Q: The target is a translation elongation factor EFTu-like domain-containing protein: MADKAVGKVAHYYDKICVAVVDVTGQLKVGDTIKIAGKAEGDELVQTVESMEIDHEKVKEAKKGQSVGLKVDKKVYEGTPVYKATE

The starting design is a 92-residue minibinder: SAAARAAAAKQNKVFDKELAKLQKKVDKAARKYPLGQRLKPKFKSLEILFGFVKEASGKERAEYVREFRASFKRLELATKLFVKNGGRFANQ

In silico complex, binder last:
């Protein structure tokens, strides 16, 4: 089954490793996300440990919201965010 | 510590007031000029960063506050210049 697009990287705060993601599908704490890197085959695969919306932690985000989340690798503005399907 | 938490809470209140002022400037620019709508996502990103500031303590908080202040200043300046340039971004 194909991975589902759930967002797009809107901004990346490099020094603190925080990605801002504009959410286009349901995204929950515990989901595994995939974000392509700069080079072919370079991909972030990571579990969402926490999300920040509107000055507070949330466990779920829906289409139309923007969330902040910590990422283990640099991500790039405009890159689609996929949720791994089980 | 209780003293550190109280100091952070006081600082957060200052940041809240500053964010409210900047939001008004961004919203005004967006109402006045069509391209000003591009400032709103930048303000949303800054709000999200502030969420990280509020949740952090110690050295981590100091780092997030530094990034927040820098990002705030960049958006504030960008908004002012955008309005000064008649609703156009620099290098456009």
């Amino acid at each position: 089954m194909a991975d589902k697009a759930v967002g797009k990287v809107a901004h990346y705060y490099d020094k603190i490793c925080v990605a801002v993601v504009d959410v286009t599908g349901q995204l929950k704490v515990g989901d595994t996300i995939k974000i392509a890197g700069k080079a072919e085959g370079d991909e972030l695969v990571q579990t969402v440990e926490s999300m920040e919306i509107d000055h507070e932690k949330v466990k779920e985000a829906k289409k139309g919201q923007s969330v902040g989340l910590k990422v283990d690798k640099k991500v790039y503005e405009g890159t689609p965010v996929y949720k791994a399907t089980e | 510590s209780a003293a550190a938490r109280a100091a952070a809470a006081k600082q957060n209140k200052v940041f809240d007031k500053e964010l409210a002022k900047l939001q008004k400037k961004v919203d005004k620019a967006a109402r006045k000029y069509p391209l000003g709508q591009r400032l709103k996502p930048k303000f949303k990103s800054l709000e999200i960063l502030f969420g990280f500031v509020k949740e952090a303590s110690g050295k981590e908080r100091a780092e997030y506050v530094r990034e927040f202040r820098a990002s705030f200043k960049r958006l504030e300046l960008a908004t002012k210049l955008f309005v000064k340039n008649g609703g156009r971004f620099a290098n456009q």

Where do they meet?

A: The binder's second and third helices lie against target strands bearing Tyr13, Val18, Val20 and Ser66 through Lys70, and loops bearing Ile16, Glu52 and His55. All structures and binding effects here are computed rather than measured.

Q: As a first step, how does p.Ile48Gln/p.Phe52Tyr/p.Tyr64Trp rank against the start?

A: Far below it, with no reliable pose predicted. In the start, binder Ile48 and Phe52 cover the target's strands, while Tyr64 touches target Ile16 and hydrogen-bonds to Lys70. Disturbing that packing is a plausible cause, though no single edit can be blamed. The start remains the working design.

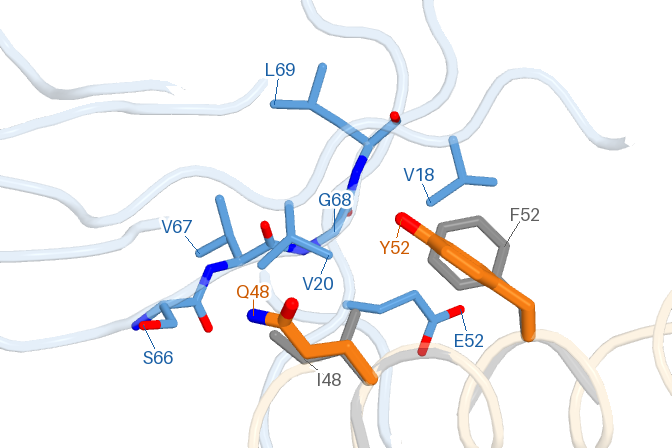
Edits p.Phe52Tyr/p.Ile48Gln laid onto the earlier pose, with old side chains gray, new ones orange, and target residues, including Val18, Val20 and Ser66, blue. These views use one predicted model apiece and draw its polar contacts as dashes; the text follows the consensus of the predictions, so the two can differ.

Q: What does p.Glu55Asn do for binding?

A: Essentially nothing in the prediction, so it is not kept. On helix 2, asparagine replaces a like-charge pairing with target Glu52 by a hydrogen bond. Lost packing on target Lys57, and between binder Phe52 and target Leu69, may offset that.

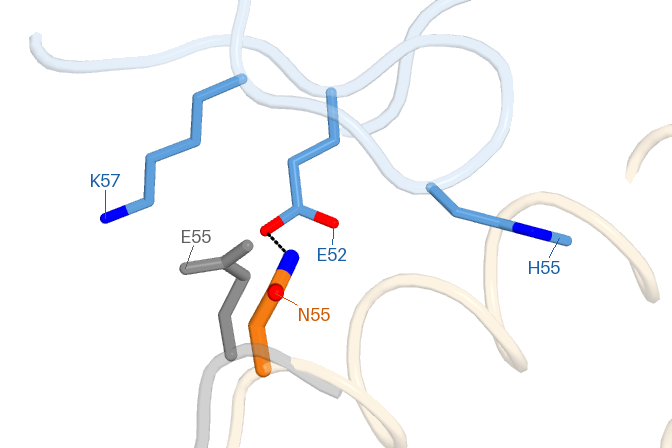
Edit p.Glu55Asn beside target Glu52, His55 and Lys57.

Q: Is p.Ser71Met a stronger binder?

A: No, it is predicted to be weaker. This helix 3 serine only grazes target Tyr13, whereas methionine rests against it. The added contact does not explain the decline.

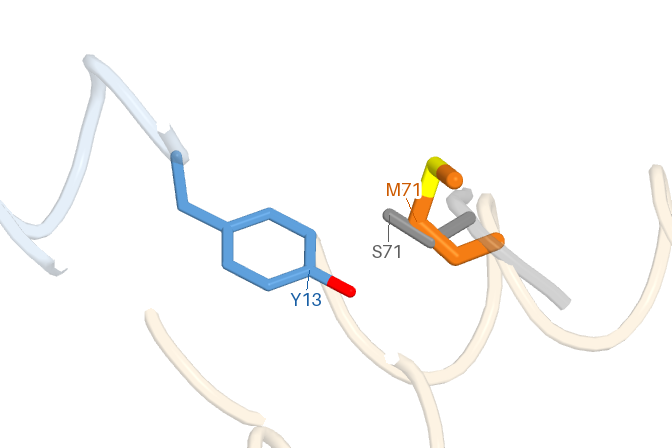
Edit p.Ser71Met beside target Tyr13.

Q: What happens with p.Asp16Pro/p.Ile48Val/p.Lys54Met?

A: Predicted binding stays put, as does the working design. Valine still meets target Val20 and Ser66 but misses Val67, and the other two positions lose some contact with target His55. Target Asp54 loses both a salt bridge to binder Lys44 and a repulsive neighbor in binder Glu47, which may cancel out.

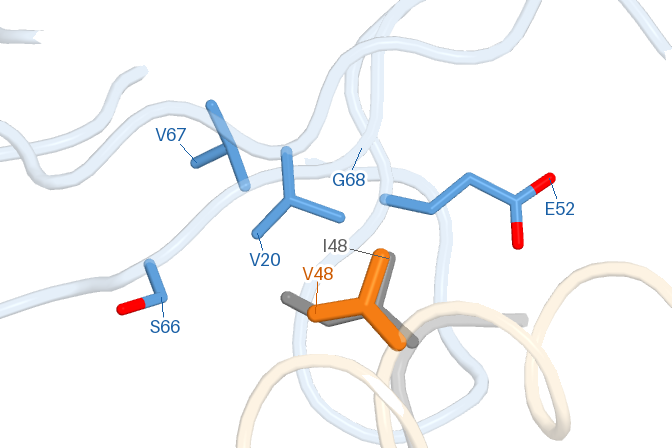
Edit p.Ile48Val beside target Val20, Ser66 and Val67.

Q: Would p.Gly51Asn/p.Glu55Thr/p.Glu67Leu bind less well?

A: Yes, far less well in the prediction, which yields no trustworthy pose. Binder Gly51 skims target Glu52 and His55, so a side chain there might crowd the loop. But the replaced glutamates also touch target Lys57 and Tyr13, leaving the cause open.

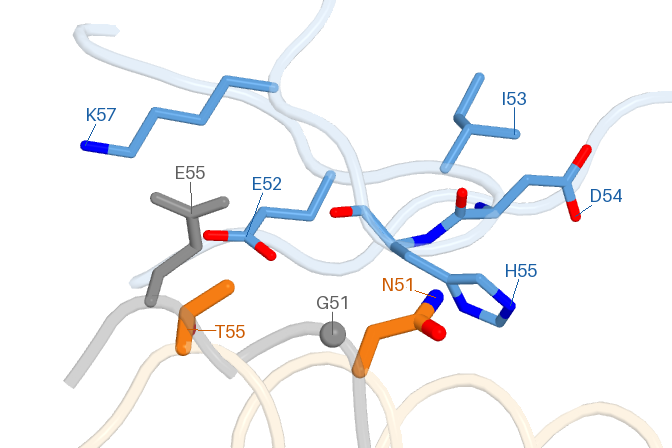
Edits p.Gly51Asn/p.Glu55Thr beside target Glu52, His55 and Lys57.

Q: If a colleague asks how p.Glu47Thr/p.Lys54Leu/p.Ser71Arg compares, what should I say?

A: That it is expected to bind far more poorly. The original residues sit by target Asp54, His55 and Tyr13, respectively. The variant cannot be placed reliably, so contacts cannot show which edit matters.

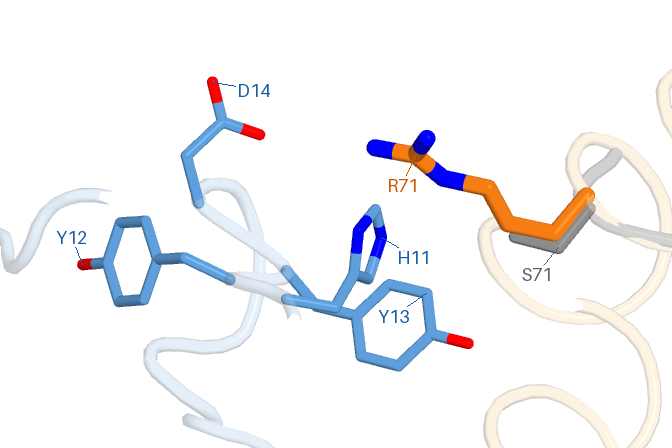
Edit p.Ser71Arg beside target His11 through Asp14.

Q: Where does p.Phe50Leu/p.Glu55Asn/p.Glu63Ala rank?

A: Above the working design in predicted binding, so all three edits carry forward. Binder Leu50 keeps the packing on target His55, Asn55 hydrogen-bonds to target Glu52, and Ala63 stays peripheral. Binder Glu47 and Lys54 gain hydrogen bonds to target His55, and Glu67 reaches target Ile16. Since p.Glu55Asn alone is neutral, the gain probably needs at least one of the other edits.

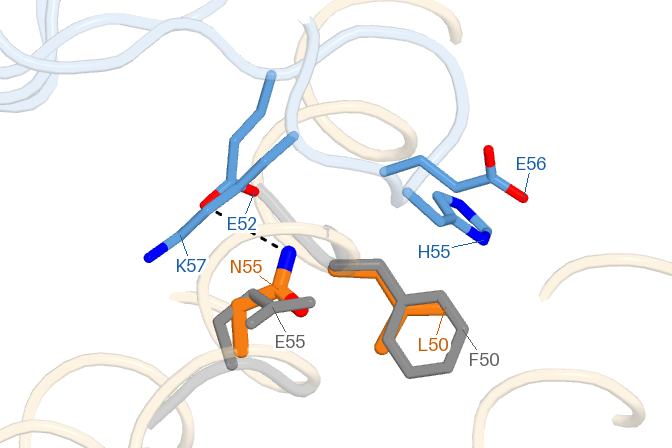
Edits p.Glu55Asn/p.Phe50Leu beside target Glu52 and His55.

Q: Briefly, how does p.Leu19Gln affect binding?

A: It improves predicted binding and joins the working design. Neither residue at this helix 1 position touches the target consistently, so the contacts offer no explanation.

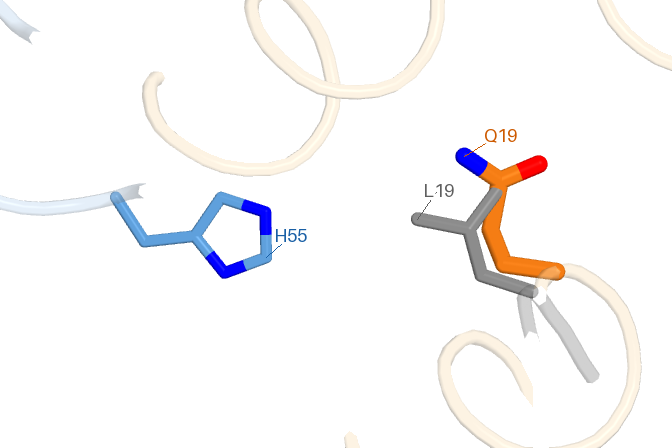
Edit p.Leu19Gln, shown with target His55.

Q: Is p.Asn55Gln stronger than that design?

A: No, it is modelled as weaker. Both amides hydrogen-bond to the backbone of target His55, but the longer glutamine merely leans on target Glu52, giving up the hydrogen bond there. Binder Glu47 also nears the like charge of target Asp54. Asparagine's reach seems a better fit.

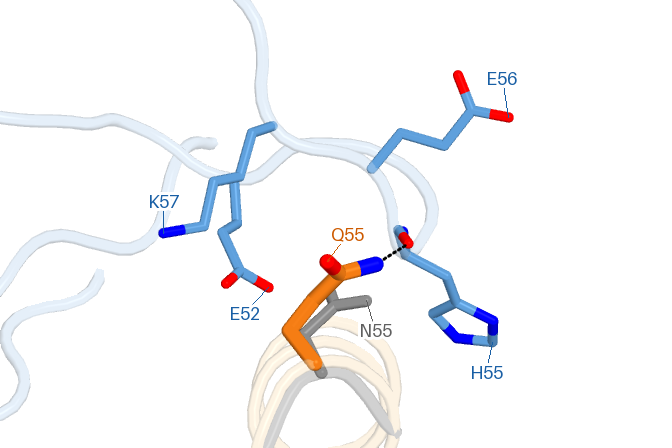
Edit p.Asn55Gln beside target Glu52 and His55.

Q: What happens to binding with p.Leu49Phe?

A: It drops sharply in the prediction. Leucine, on helix 2, nestles against target Tyr13, and phenylalanine reaches Ile16 as well. Despite some added contacts, binder Phe52 loses target Leu69, Glu67 loses target Tyr13, and Asn55 loses its bond to target His55. The bulkier ring may unsettle the wider interface.

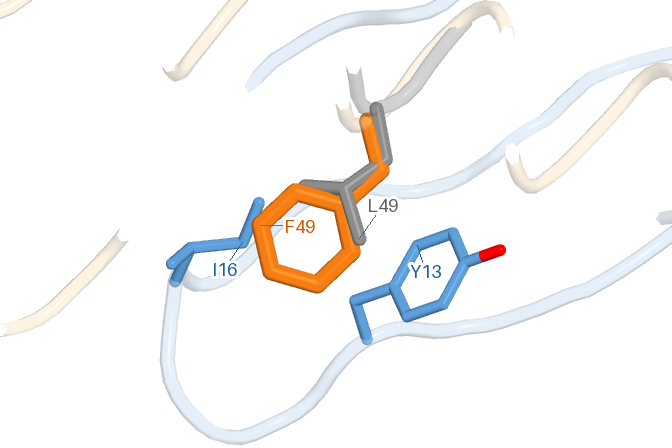
Edit p.Leu49Phe beside target Tyr13 and Ile16.

Q: Would p.Asp16Leu/p.Leu49Ala/p.Ser71Glu bind better or less well?

A: Far less well, as computed. Binder position 16 still only brushes target His55, and Ala49 and Glu71 both touch target Tyr13. However, binder Glu47 and Glu67 approach target Asp54 and Asp14, and Asn55 loses its bond to target His55. Repulsion and a smaller hydrophobic side chain could both contribute.

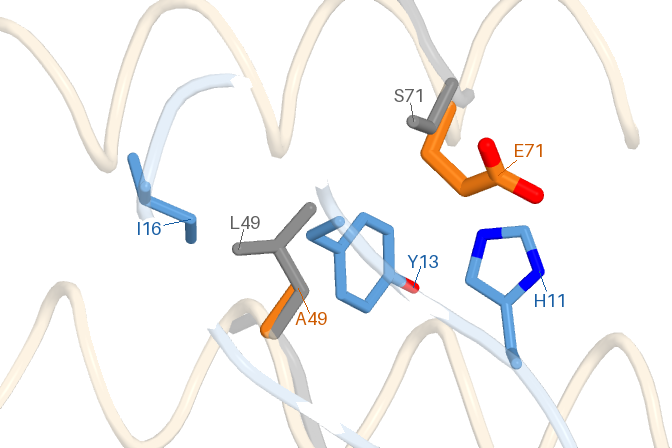
Edits p.Leu49Ala/p.Ser71Glu beside target His11, Tyr13 and Ile16.

Q: What is your opinion of p.Leu50Thr?

A: It is predicted to bind more poorly. Both side chains lie against target His55, so the contacts do not separate them. Perhaps the smaller, more polar threonine covers the ring less well.

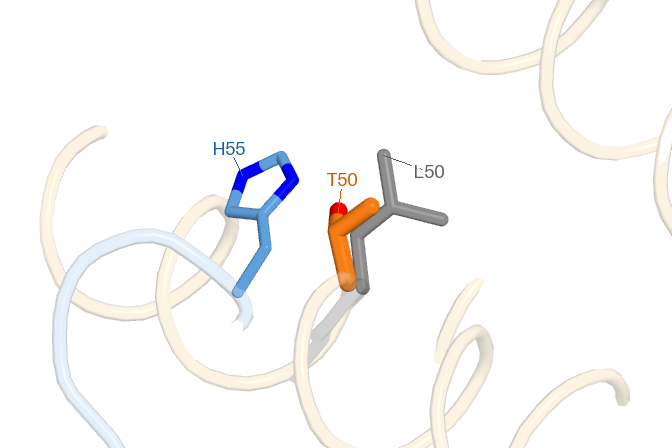
Edit p.Leu50Thr beside target His55.

Q: How should p.Leu49Gln be ranked?

A: Far below the working design, without a dependable predicted pose. A polar amide replaces the hydrocarbon against target Tyr13. Together with the phenylalanine and alanine variants, this suggests that both size and hydrophobicity matter here.

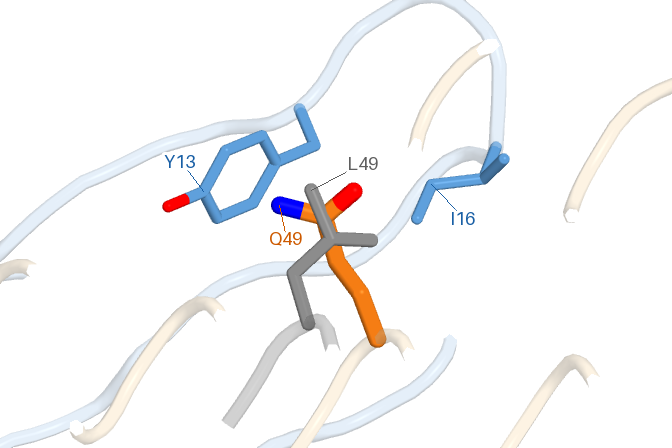
Edit p.Leu49Gln, shown with target Tyr13 and Ile16.

Q: And the effect of p.Phe52Tyr alone?

A: It impairs modelled binding. Tyrosine gains hydrogen bonds to the backbone of target Gly68 and Leu69, but loses packing on Leu69 and a backbone hydrogen bond to target Glu52. Binder Glu67 also leaves target Ile16. The new bonds may not repay the cost of burying a hydroxyl.

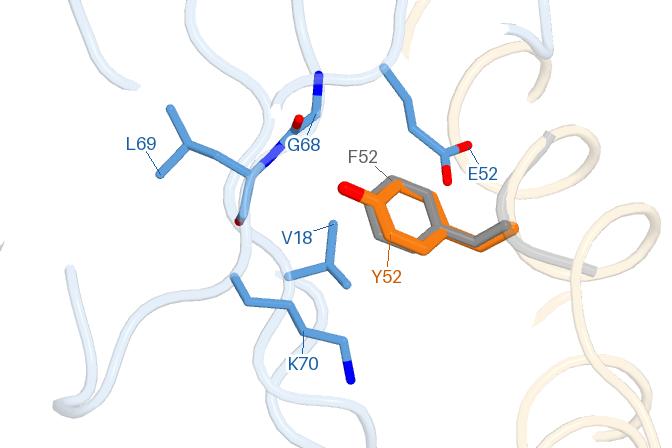
Edit p.Phe52Tyr beside target Val18, Gly68 and Leu69.

Q: Does p.Lys54His make a stronger binder?

A: No, a roughly equivalent one by prediction, so lysine stays. Histidine still touches target His55, but the hydrogen bonds to it from binder positions 54 and 47 disappear, apparently at little cost.

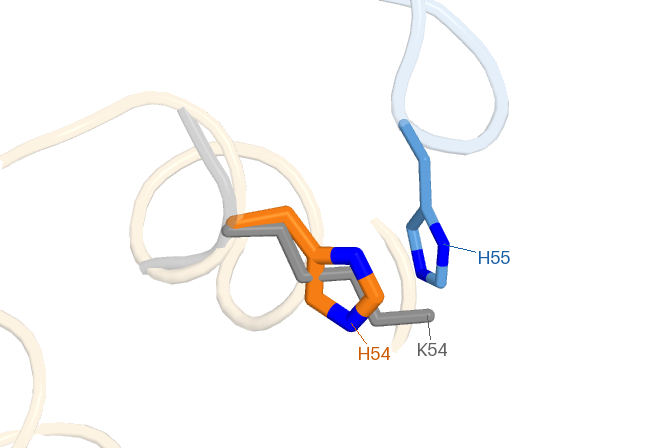
Edit p.Lys54His beside target His55.

Q: What happens when p.Glu47Asp is introduced?

A: Predicted binding increases, and the edit is kept. Glutamate offers target His55 only a backbone hydrogen bond. Aspartate retains it and adds packing and another hydrogen bond, suggesting that the shorter side chain fits this loop more closely.

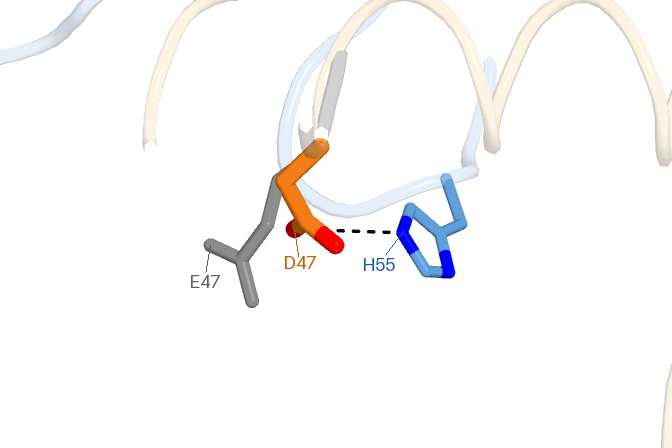
Edit p.Glu47Asp beside target His55.

Q: Which design is best overall?

A: The one carrying p.Leu19Gln/p.Glu47Asp/p.Phe50Leu/p.Glu55Asn/p.Glu63Ala, which ranks far above the start and has a confidently predicted interface: SAAARAAAAKQNKVFDKEQAKLQKKVDKAARKYPLGQRLKPKFKSLDILLGFVKNASGKERAAYVREFRASFKRLELATKLFVKNGGRFANQ

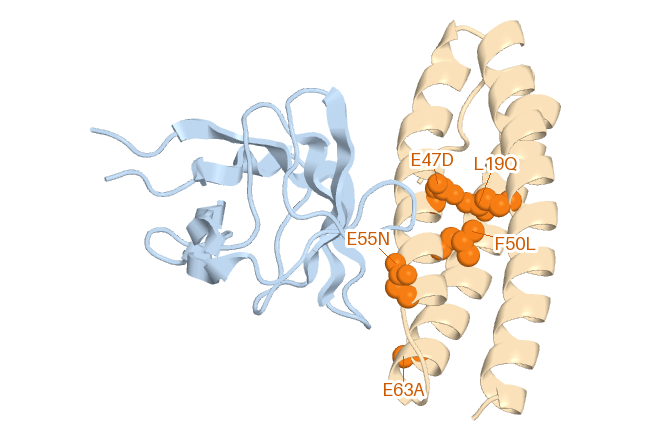
The final complex, with the target pale blue, the binder pale orange, and side chains that differ from the start as orange spheres.

Q: What does this target want from a binder?

A: The predictions favor a hydrophobic face on helix 2: Leu49 against target Tyr13, Phe52 across target Val18 and Gly68 through Lys70, and Ile48 on target Val20, where valine is tolerated in one combination. Around target His55 and Glu52, they favor short polar Asp47 and Asn55, with Leu50 for packing and either lysine or histidine at binder position 54. From helix 3, Tyr64 and Glu67 add contacts with target Ile16, though neither is tested alone. Binder Gln19 is favored for reasons the contacts leave unclear.

The predictions argue against an aromatic or polar residue at binder position 49, threonine at 50, tyrosine at 52, glutamine at 55 and methionine at 71, and more tentatively against bringing acidic side chains near target Asp14 and Asp54. Extra contacts alone do not ensure better predicted binding, especially when existing ones are displaced.